Q: The target is 6-carboxy-5,6,7,8-tetrahydropterin synthase: MYAVEVRDHIMIAHSFKGAVFGPAQALHGATFVIDAAIMADTLDANAVVVDIGRAHEVLKGVLEPLNYKNLDTIPELAGKNTTTEFLTRHVYDRLAEAARDGKLGREGRDLKAIRVTISESHLARAWYEAPLWPGA

The starting antibody Fv, with heavy (H:) and light (L:) chains each numbered sequentially, is: VH: EVQLVQSGAEVKKPGESLKISCKGSGYTFTDYWIGWVRQMPGKGLEWMGIIFPYRSYTRYSPSFQGQVTISADKSITTAYLQWSSLKASDTAMYYCARLKLTESSIDLDLWGQGTLVTVSS VL: DIVMTQTPLSSPVTLGQPASISCRSSQSINPQQAFTGVSWLQQRPGQPPRLLIYETSKRASGVPDRFSGSGAGTDFTLKISRVEAEDVGVYYCMQFNNEAATFGGGTKVEIK

Predicted complex (target, then binder):
């Protein structure tokens, strides 16, 4: 299986509910680095998985609604703990939709899976990976 | 002690290359963005771009895209600003600064001492 | 694209008297936006800038209490309650958004 990976970031503010989160229960800023890997069994006629420029554009568009936002105030995220793990699935869902719709510049059926990895610090990262076509 | 220490003043001719440095110490270098700021003689502050040394992610101001290269070597906790071909209009003071994200602002909370670059025939 | 409009350009002040510097951000007011506060930088003659105020109104470490920041929405103010000789320099407001710092044009504070 081939993969191509693109990277971007967001700077956000958020807070968590629950005593387990300690100081993170207060509103705080964070930088998240996002790596998105697009996977396929085959290369296209240009010998690529997808065009990297198009993949960067799509990832940027998915991240734009989060970047420089207080995540606690975004209606679809309100009341949720926007942990690194939670955000991997949130970004995956939007990238997968774009991929299925052919927005990566290749027929969605020609792509196999996406992995989203998010790093909050040099010490830890989280990821979510799933196939684009259930039942495959 | 938490500090950013920049390389010394440079006197150059047009067309020469240059790489200046900004060494961070006393803190976890890879956890903070480093930005570069230009100040032309007698002028205000101009944003040039940033780097996140942990992942070497860079972003440039449109005015400086393609004009300079920002890089870092996290093994020696140092960020760099470099030109492949200097112009007389590059004569300025250059600062590095650390970004800190807070509850309601993103701040340049730590500044290097500056590197004076003079480009003249 | 944020634009920070700073006034006045020059503020000559009698020693011991107050000074007031204004800054207006072009950033839209939006309850979802993070990092809408401003910071203020002080640059003394021949020195690098230093952080003076962050989060609109919080003093950085070591900053005397004669410095105060205020503001809401897009309008921000730095005040020096009693100007001292060491306060001579150029003051900049700053806001970081869209992966860039945007600086005001600067206000020169000097003793007249």
């Amino acid at each position: 299986m081939y993969a191509v990976e693109v990277r971007d970031h967001i700077m956000i503010a958020h807070s968590f509910k629950g005593a387990v989160f300690g100081p993170a229960q207060a509103l705080h800023g964070a930088t998240f680095v996002i790596d998105a890997a697009i996977m396929a069994d085959t290369l296209d006629a240009n010998a690529v998985v997808v065009d990297i420029g198009r993949a960067h554009e799509v990832l940027k568009g998915v991240l734009e609604p989060l970047n420089y936002k207080n995540l606690d105030t975004i209606p679809e995220l309100a009341g949720k703990n926007t942990t690194t793990e939670f955000l991997t699935r949130h970004v995956y869902d939007r990238l997968a939709e774009a991929a299925r719709d052919g927005k990566l510049g290749r027929e969605g059926r020609d792509l196999k899976a996406i992995r989203v990895t998010i790093s909050e610090s040099h010490l830890a990262r989280a990821w979510y990976e799933a196939p684009l076509w259930p039942g495959a | 002690e938490v500090q950013l220490v920049q390389s010394g003043a440079e006197v150059k001719k047009p067309g020469e290359s240059l790489k200046i440095s900004c060494k961070g110490s006393g803190y976890t270098f890879t956890d903070y963005w480093i930005g570069w700021v230009r100040q032309m003689p007698g002028k205000g502050l101009e944003w040039m771009g940033i780097i996140f040394p942990y992942r070497s992610y860079t972003r440039y101001s449109p005015s400086f895209q393609g004009q300079v290269t920002i890089s870092a070597d996290k093994s020696i906790t140092t960020a760099y600003l470099q030109w492949s071909s200097l112009k007389a209009s590059d004569t300025a003071m250059y600062y590095c600064a650390r970004l800190k994200l807070t509850e309601s602002s993103i701040d340049l909370d730590l500044w290097g001492q500056g590197t004076l670059v003079t480009v003249s025939s | 694209d944020i634009v920070m409009t700073q006034t006045p350009l020059s503020s000559p002040v009698t020693l011991g008297q107050p000074a007031s510097i204004s800054c207006r951000s072009s950033q839209s007011i939006n309850p979802q936006q993070a990092f809408t506060g401003v910071s203020w930088l002080q640059q003394r003659p021949g020195q690098p800038p230093r952080l003076l105020i962050y989060e609109t109104s919080k003093r950085a470490s070591g900053v005397p209490d004669r410095f105060s920041g205020s503001g809401a929405g897009t309008d921000f103010t730095l005040k020096i309650s009693r100007v001292e000789a060491e306060d001579v320099g150029v003051y900049y407001c700053m806001q970081f958004n869209n992966e860039a710092a945007t600086f005001g044009g600067g206000t020169k504070v000097e003793i007249k």

A: All structures and binding effects here are computed, not measured, and may be mistaken.

Q: The first mutant is H:Leu101Phe, in CDR-H3, where the leucine rests against target Met11, Gly29 and Ala30. Which binds more strongly, the mutant or the starting template?

A: The mutant is predicted to be stronger and becomes the template. Phenylalanine meets the same residues, and its ring may cover them more fully, though contacts also shift in CDR-H2.

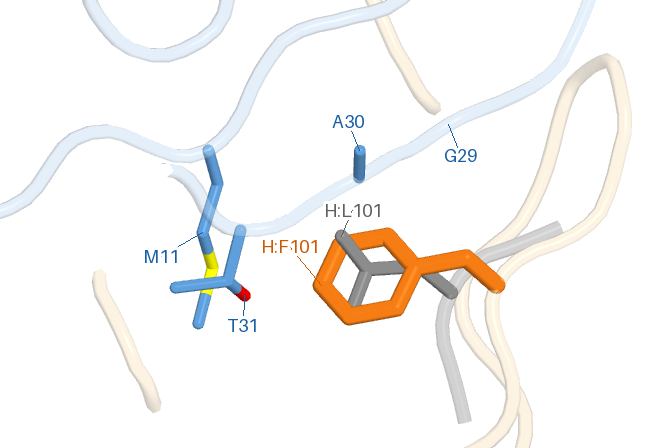
H:Leu101Phe beside target Met11, Gly29 and Ala30, with the old side chain gray, the new one orange and target residues blue. These views use one predicted model apiece and draw its polar contacts as dashes; the text counts only contacts that most of the models share.

Q: In the same loop, H:Glu103 lies against target Leu27. What's the verdict on H:Glu103Phe?

A: Unfavorable: predicted binding is far weaker, so the template stays. No reliable bound arrangement emerges, and the original contact with a leucine doesn't explain why a hydrophobic ring fares so poorly.

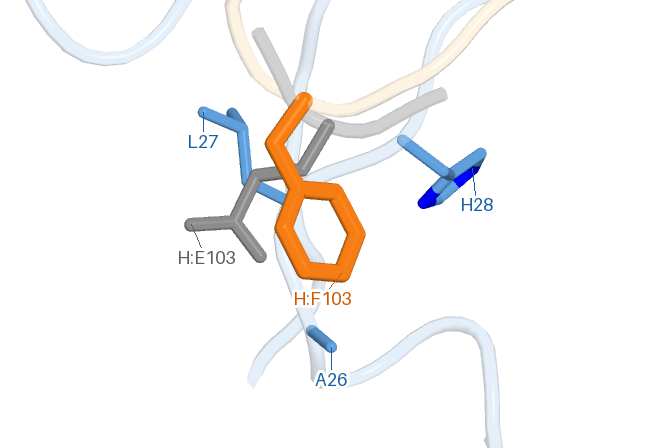
H:Glu103Phe with target Ala26, Leu27 and His28.

Q: L:Phe35 in CDR-L1 contacts target Met11, Ile12, Ala13 and Gly29. In CDR-L3, L:Asn98 grazes target Tyr68, while L:Glu99 touches Met11 and hydrogen-bonds to His9 and, through its backbone, Tyr68. Is binding gained or reduced with L:Phe35Trp/L:Asn98Val/L:Glu99Tyr?

A: Greatly reduced in the prediction, and none of these mutations is kept. The antibody cannot be placed with confidence. Larger rings may crowd the interface, but no single mutation can be blamed.

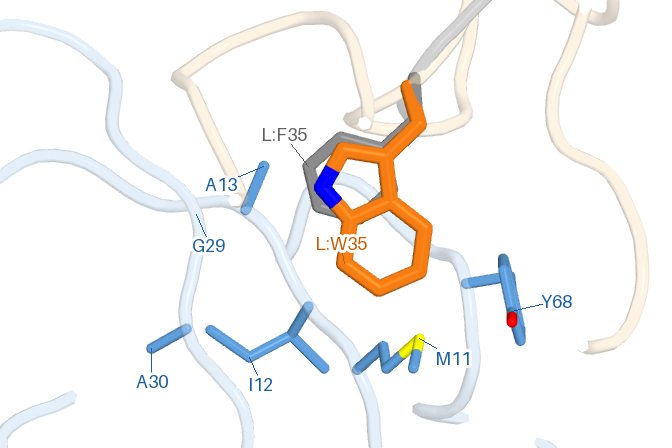
L:Phe35Trp overlaid on the template's pose, with target Met11, Ile12, Ala13 and Gly29.

Q: L:Ala34 in CDR-L1 touches target Lys69 and shares a backbone hydrogen bond with Tyr68. How does L:Ala34Glu rank against the template?

A: The template is predicted to bind far more strongly. The mutant's contacts are uncertain, but despite the nearby lysine, glutamate may be too large where the two backbones come so close.

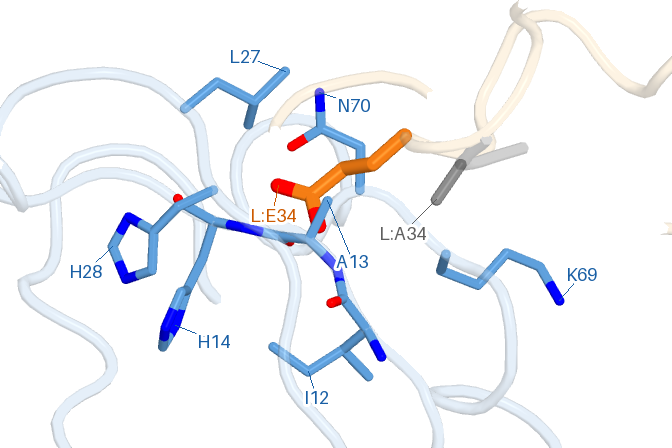
L:Ala34Glu overlaid on the template's pose, with target Ala13, Leu27, Lys69 and Asn70.

Q: H:Trp33 in CDR-H1 covers target His9, Met11 and Thr31, hydrogen-bonding to the last. L:Gln32 bonds to the backbones of target Asn70 and Thr73, and L:Ala34 meets Tyr68 and Lys69. What's the verdict on H:Trp33Ser/L:Gln32Tyr/L:Ala34Tyr?

A: Unfavorable, with much weaker computed binding and no dependable pose. Stripping away the tryptophan ring and crowding CDR-L1 could each hurt, and this mutant doesn't separate them.

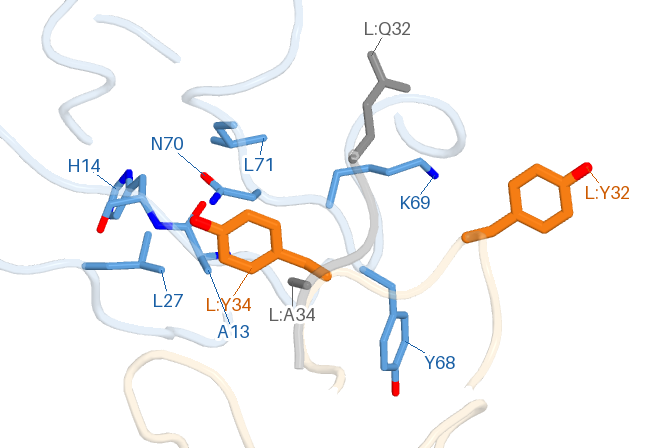
L:Gln32Tyr/L:Ala34Tyr overlaid on the template's pose, with target Tyr68, Lys69 and Asn70.

Q: H:Tyr57 in CDR-H2 leans on target His9. Does H:Tyr57Ile gain or lose binding?

A: Neither; predicted binding is about the same, and the template keeps tyrosine. Isoleucine touches target His9 and Val33, while contacts elsewhere come and go. An aromatic ring seems unnecessary for this packing.

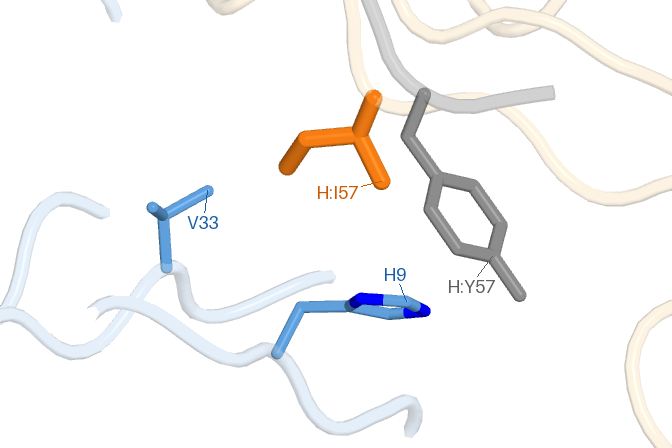
H:Tyr57Ile with target His9 and Val33.

Q: L:Phe35Leu replaces the ring lying across target Met11, Ile12, Ala13 and Gly29. Which binds more strongly, mutant or template?

A: The template, by a wide predicted margin. The mutant has no trustworthy placement. Since leucine is also hydrophobic, this patch probably depends on the size and flat shape of phenylalanine.

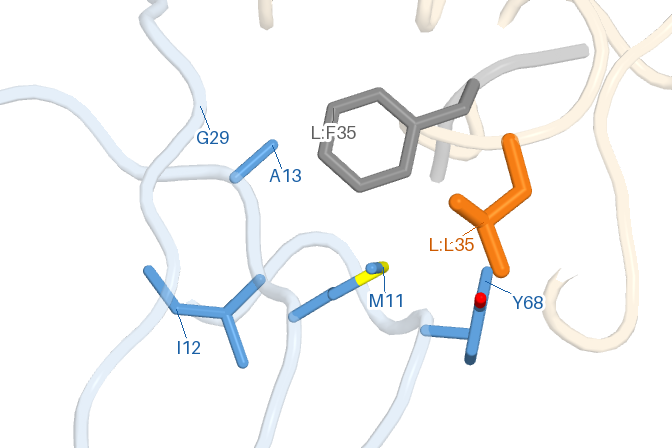
L:Phe35Leu overlaid on the template's pose, with target Met11, Ile12, Ala13, Gly29 and Tyr68.

Q: L:Asn97 in CDR-L3 only brushes target Tyr68. What's the verdict on L:Asn97Trp?

A: Indifferent: no real change is predicted, so asparagine stays. Tryptophan does settle against target Tyr68, but the added contact apparently brings little net benefit.

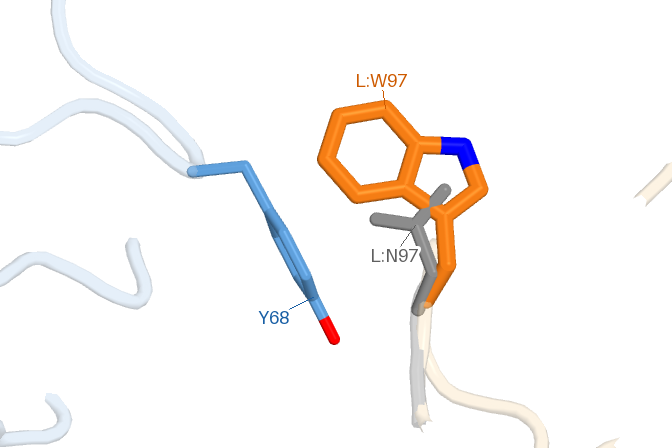
L:Asn97Trp with target Tyr68.

Q: H:Arg55 in CDR-H2 contacts target Arg7, His9 and Val33, with hydrogen bonds to His9 and the Arg7 backbone. Is binding gained or reduced with H:Arg55Asp?

A: Gained, according to the prediction, and this mutant becomes the template. Aspartate forms a salt bridge with target Arg7 and still bonds to His9. Replacing a like charge with an opposite one probably outweighs the hydrogen bonds lost from H:Tyr54 and L:Glu99.

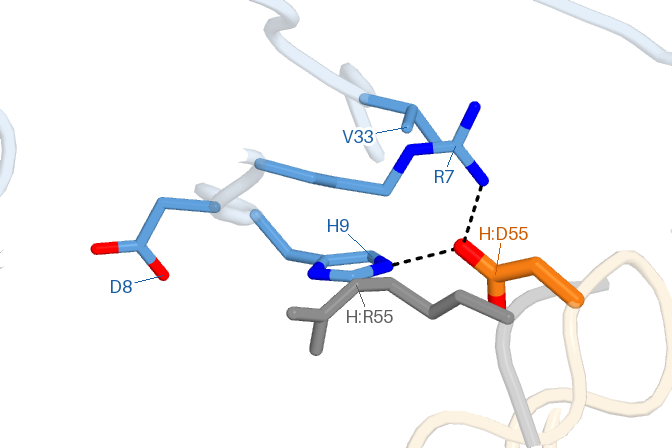
H:Arg55Asp with target Arg7, Asp8, His9 and Val33.

Q: H:Trp33Thr changes only the tryptophan that spans target His9, Met11 and Thr31. How does it rank against the template?

A: The template is expected to bind much more strongly. Threonine scarcely reaches target Met11 and loses both the His9 contact and the hydrogen bond to Thr31. It seems too short to do the work of the broad indole ring.

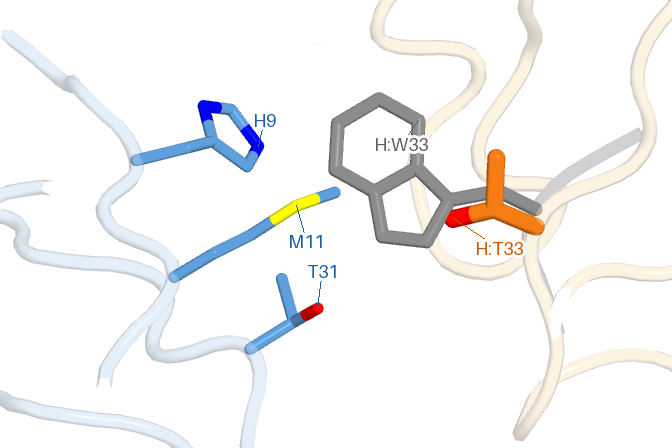
H:Trp33Thr with target His9, Met11 and Thr31.

Q: H:Phe101 sits on target Met11, Gly29 and Ala30, H:Thr102 skims Gly29, and L:Phe96 presses on Met11. What's the verdict on H:Phe101Arg/H:Thr102Leu/L:Phe96Tyr?

A: Unfavorable: modelled binding falls sharply, and the bound arrangement is unresolved. Bringing a charge and a hydroxyl toward nonpolar target Met11 may be costly, as may the bulkier leucine, but their shares are unknown.

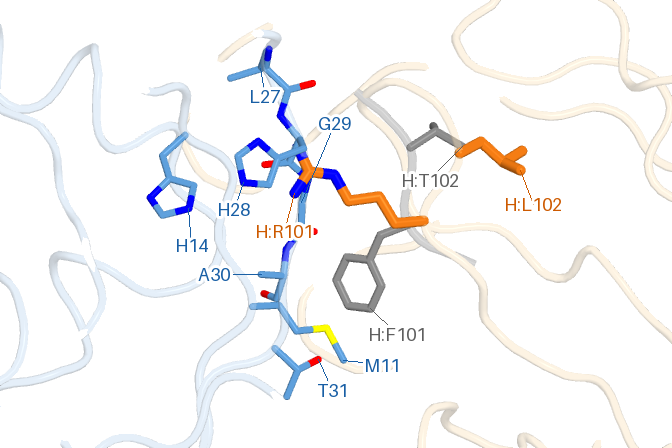
H:Phe101Arg/H:Thr102Leu overlaid on the template's pose, with target Met11, Gly29 and Ala30.

Q: L:Pro31 in CDR-L1 makes only glancing contact with target Thr73. Does binding rise or fall with L:Pro31Tyr?

A: It is predicted to fall steeply, leaving no convincing pose. So faint a contact doesn't explain the loss. Proline restricts the backbone and may hold this loop in the shape its neighbors need.

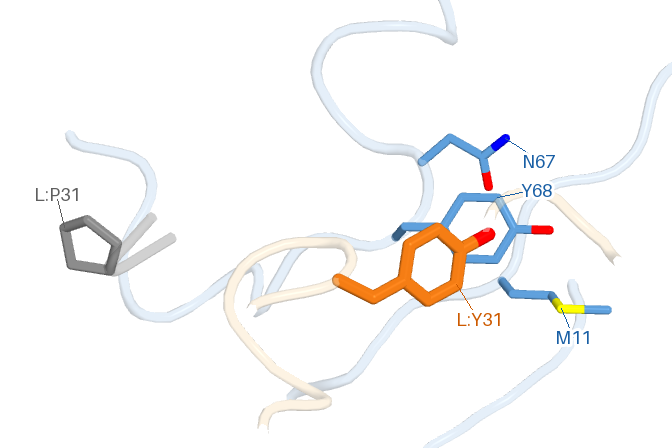
L:Pro31Tyr overlaid on the template's pose, with target Met11, Asn67 and Tyr68.

Q: H:Phe101 covers target Met11, Gly29 and Ala30, while H:Thr102 just reaches Gly29 and L:Asn97 just reaches Tyr68. How does H:Phe101Leu/H:Thr102Gly/L:Asn97Tyr rank against the template?

A: The mutant appears stronger in the prediction, and all three mutations enter the template. Leucine keeps the same partners, glycine makes a backbone-to-backbone hydrogen bond with target Gly29, and tyrosine lies against target Tyr68.

Glycine's flexibility may let CDR-H3 draw closer. That would fit the earlier preference for phenylalanine at H:101 and the neutral tryptophan at L:97, but glycine's contribution isn't isolated.

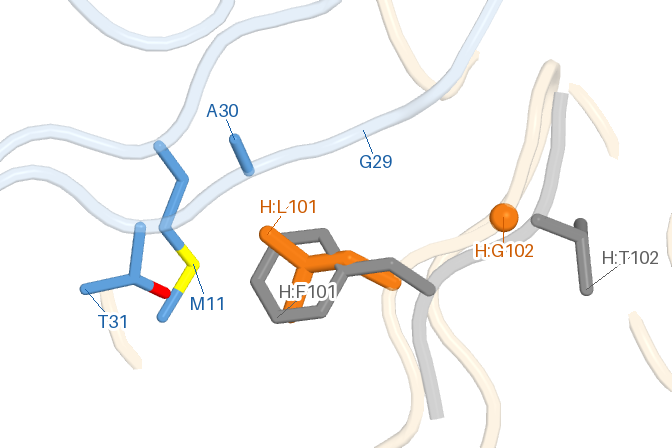
H:Phe101Leu/H:Thr102Gly with target Met11, Gly29, Ala30 and Thr31.

Q: L:Ala34 still touches target Lys69 and bonds to the Tyr68 backbone. What's the verdict on L:Ala34Ile?

A: Unfavorable: far weaker predicted binding. Isoleucine keeps those contacts and adds target Asn70, but the backbone bonds from L:Gln32 to Asn70 and H:Gly102 to Gly29 disappear. Its bulk probably displaces the loops, consistent with the poor showing of the glutamate and tyrosine-containing mutants here.

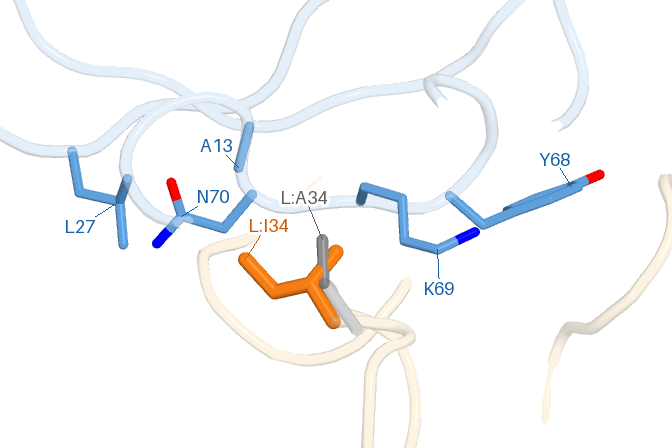
L:Ala34Ile with target Tyr68, Lys69 and Asn70.

Q: In this template, L:Glu99 hydrogen-bonds to target Tyr68 through its own backbone. Is binding gained or reduced with L:Glu99Gly?

A: Neither; computed binding is essentially unchanged, and glutamate stays. Glycine makes the same backbone bond, suggesting that the side chain adds little.

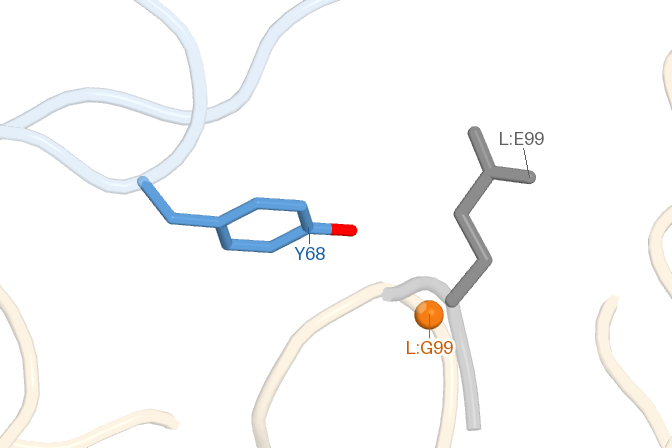
L:Glu99Gly with target Tyr68.

Q: Which design comes out best overall?

A: The one carrying H:Arg55Asp/H:Thr102Gly/L:Asn97Tyr, with H:101 back at its original leucine. It is predicted to bind far more strongly than the start, with a confidently modelled interface: VH: EVQLVQSGAEVKKPGESLKISCKGSGYTFTDYWIGWVRQMPGKGLEWMGIIFPYDSYTRYSPSFQGQVTISADKSITTAYLQWSSLKASDTAMYYCARLKLGESSIDLDLWGQGTLVTVSS VL: DIVMTQTPLSSPVTLGQPASISCRSSQSINPQQAFTGVSWLQQRPGQPPRLLIYETSKRASGVPDRFSGSGAGTDFTLKISRVEAEDVGVYYCMQFYNEAATFGGGTKVEIK

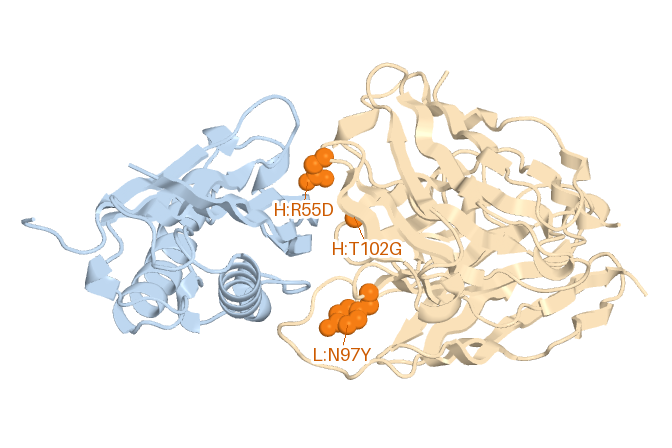
The final complex, with the target pale blue, the binder pale orange and side chains that differ from the start as orange spheres.

Q: What does this target want from a binder?

A: The predictions favor hydrophobic cover around target Met11: tryptophan at H:33, phenylalanine at L:35, and leucine or phenylalanine at H:101, with L:Phe96 alongside. They also favor aspartate at H:55, opposite target Arg7.

Close backbone contact seems to matter too. A small alanine at L:34 suits the stretch from target Tyr68 to Asn70, and glycine at H:102 bonds to target Gly29, though its benefit is seen only in a combination that includes L:Tyr97. There is some latitude at H:57, L:97 and L:99.

The predictions argue against shrinking H:Trp33 or L:Phe35, enlarging L:Ala34, placing a positive charge beside target Arg7, or swapping L:Pro31 or H:Glu103 for an aromatic residue, however modest their contacts look.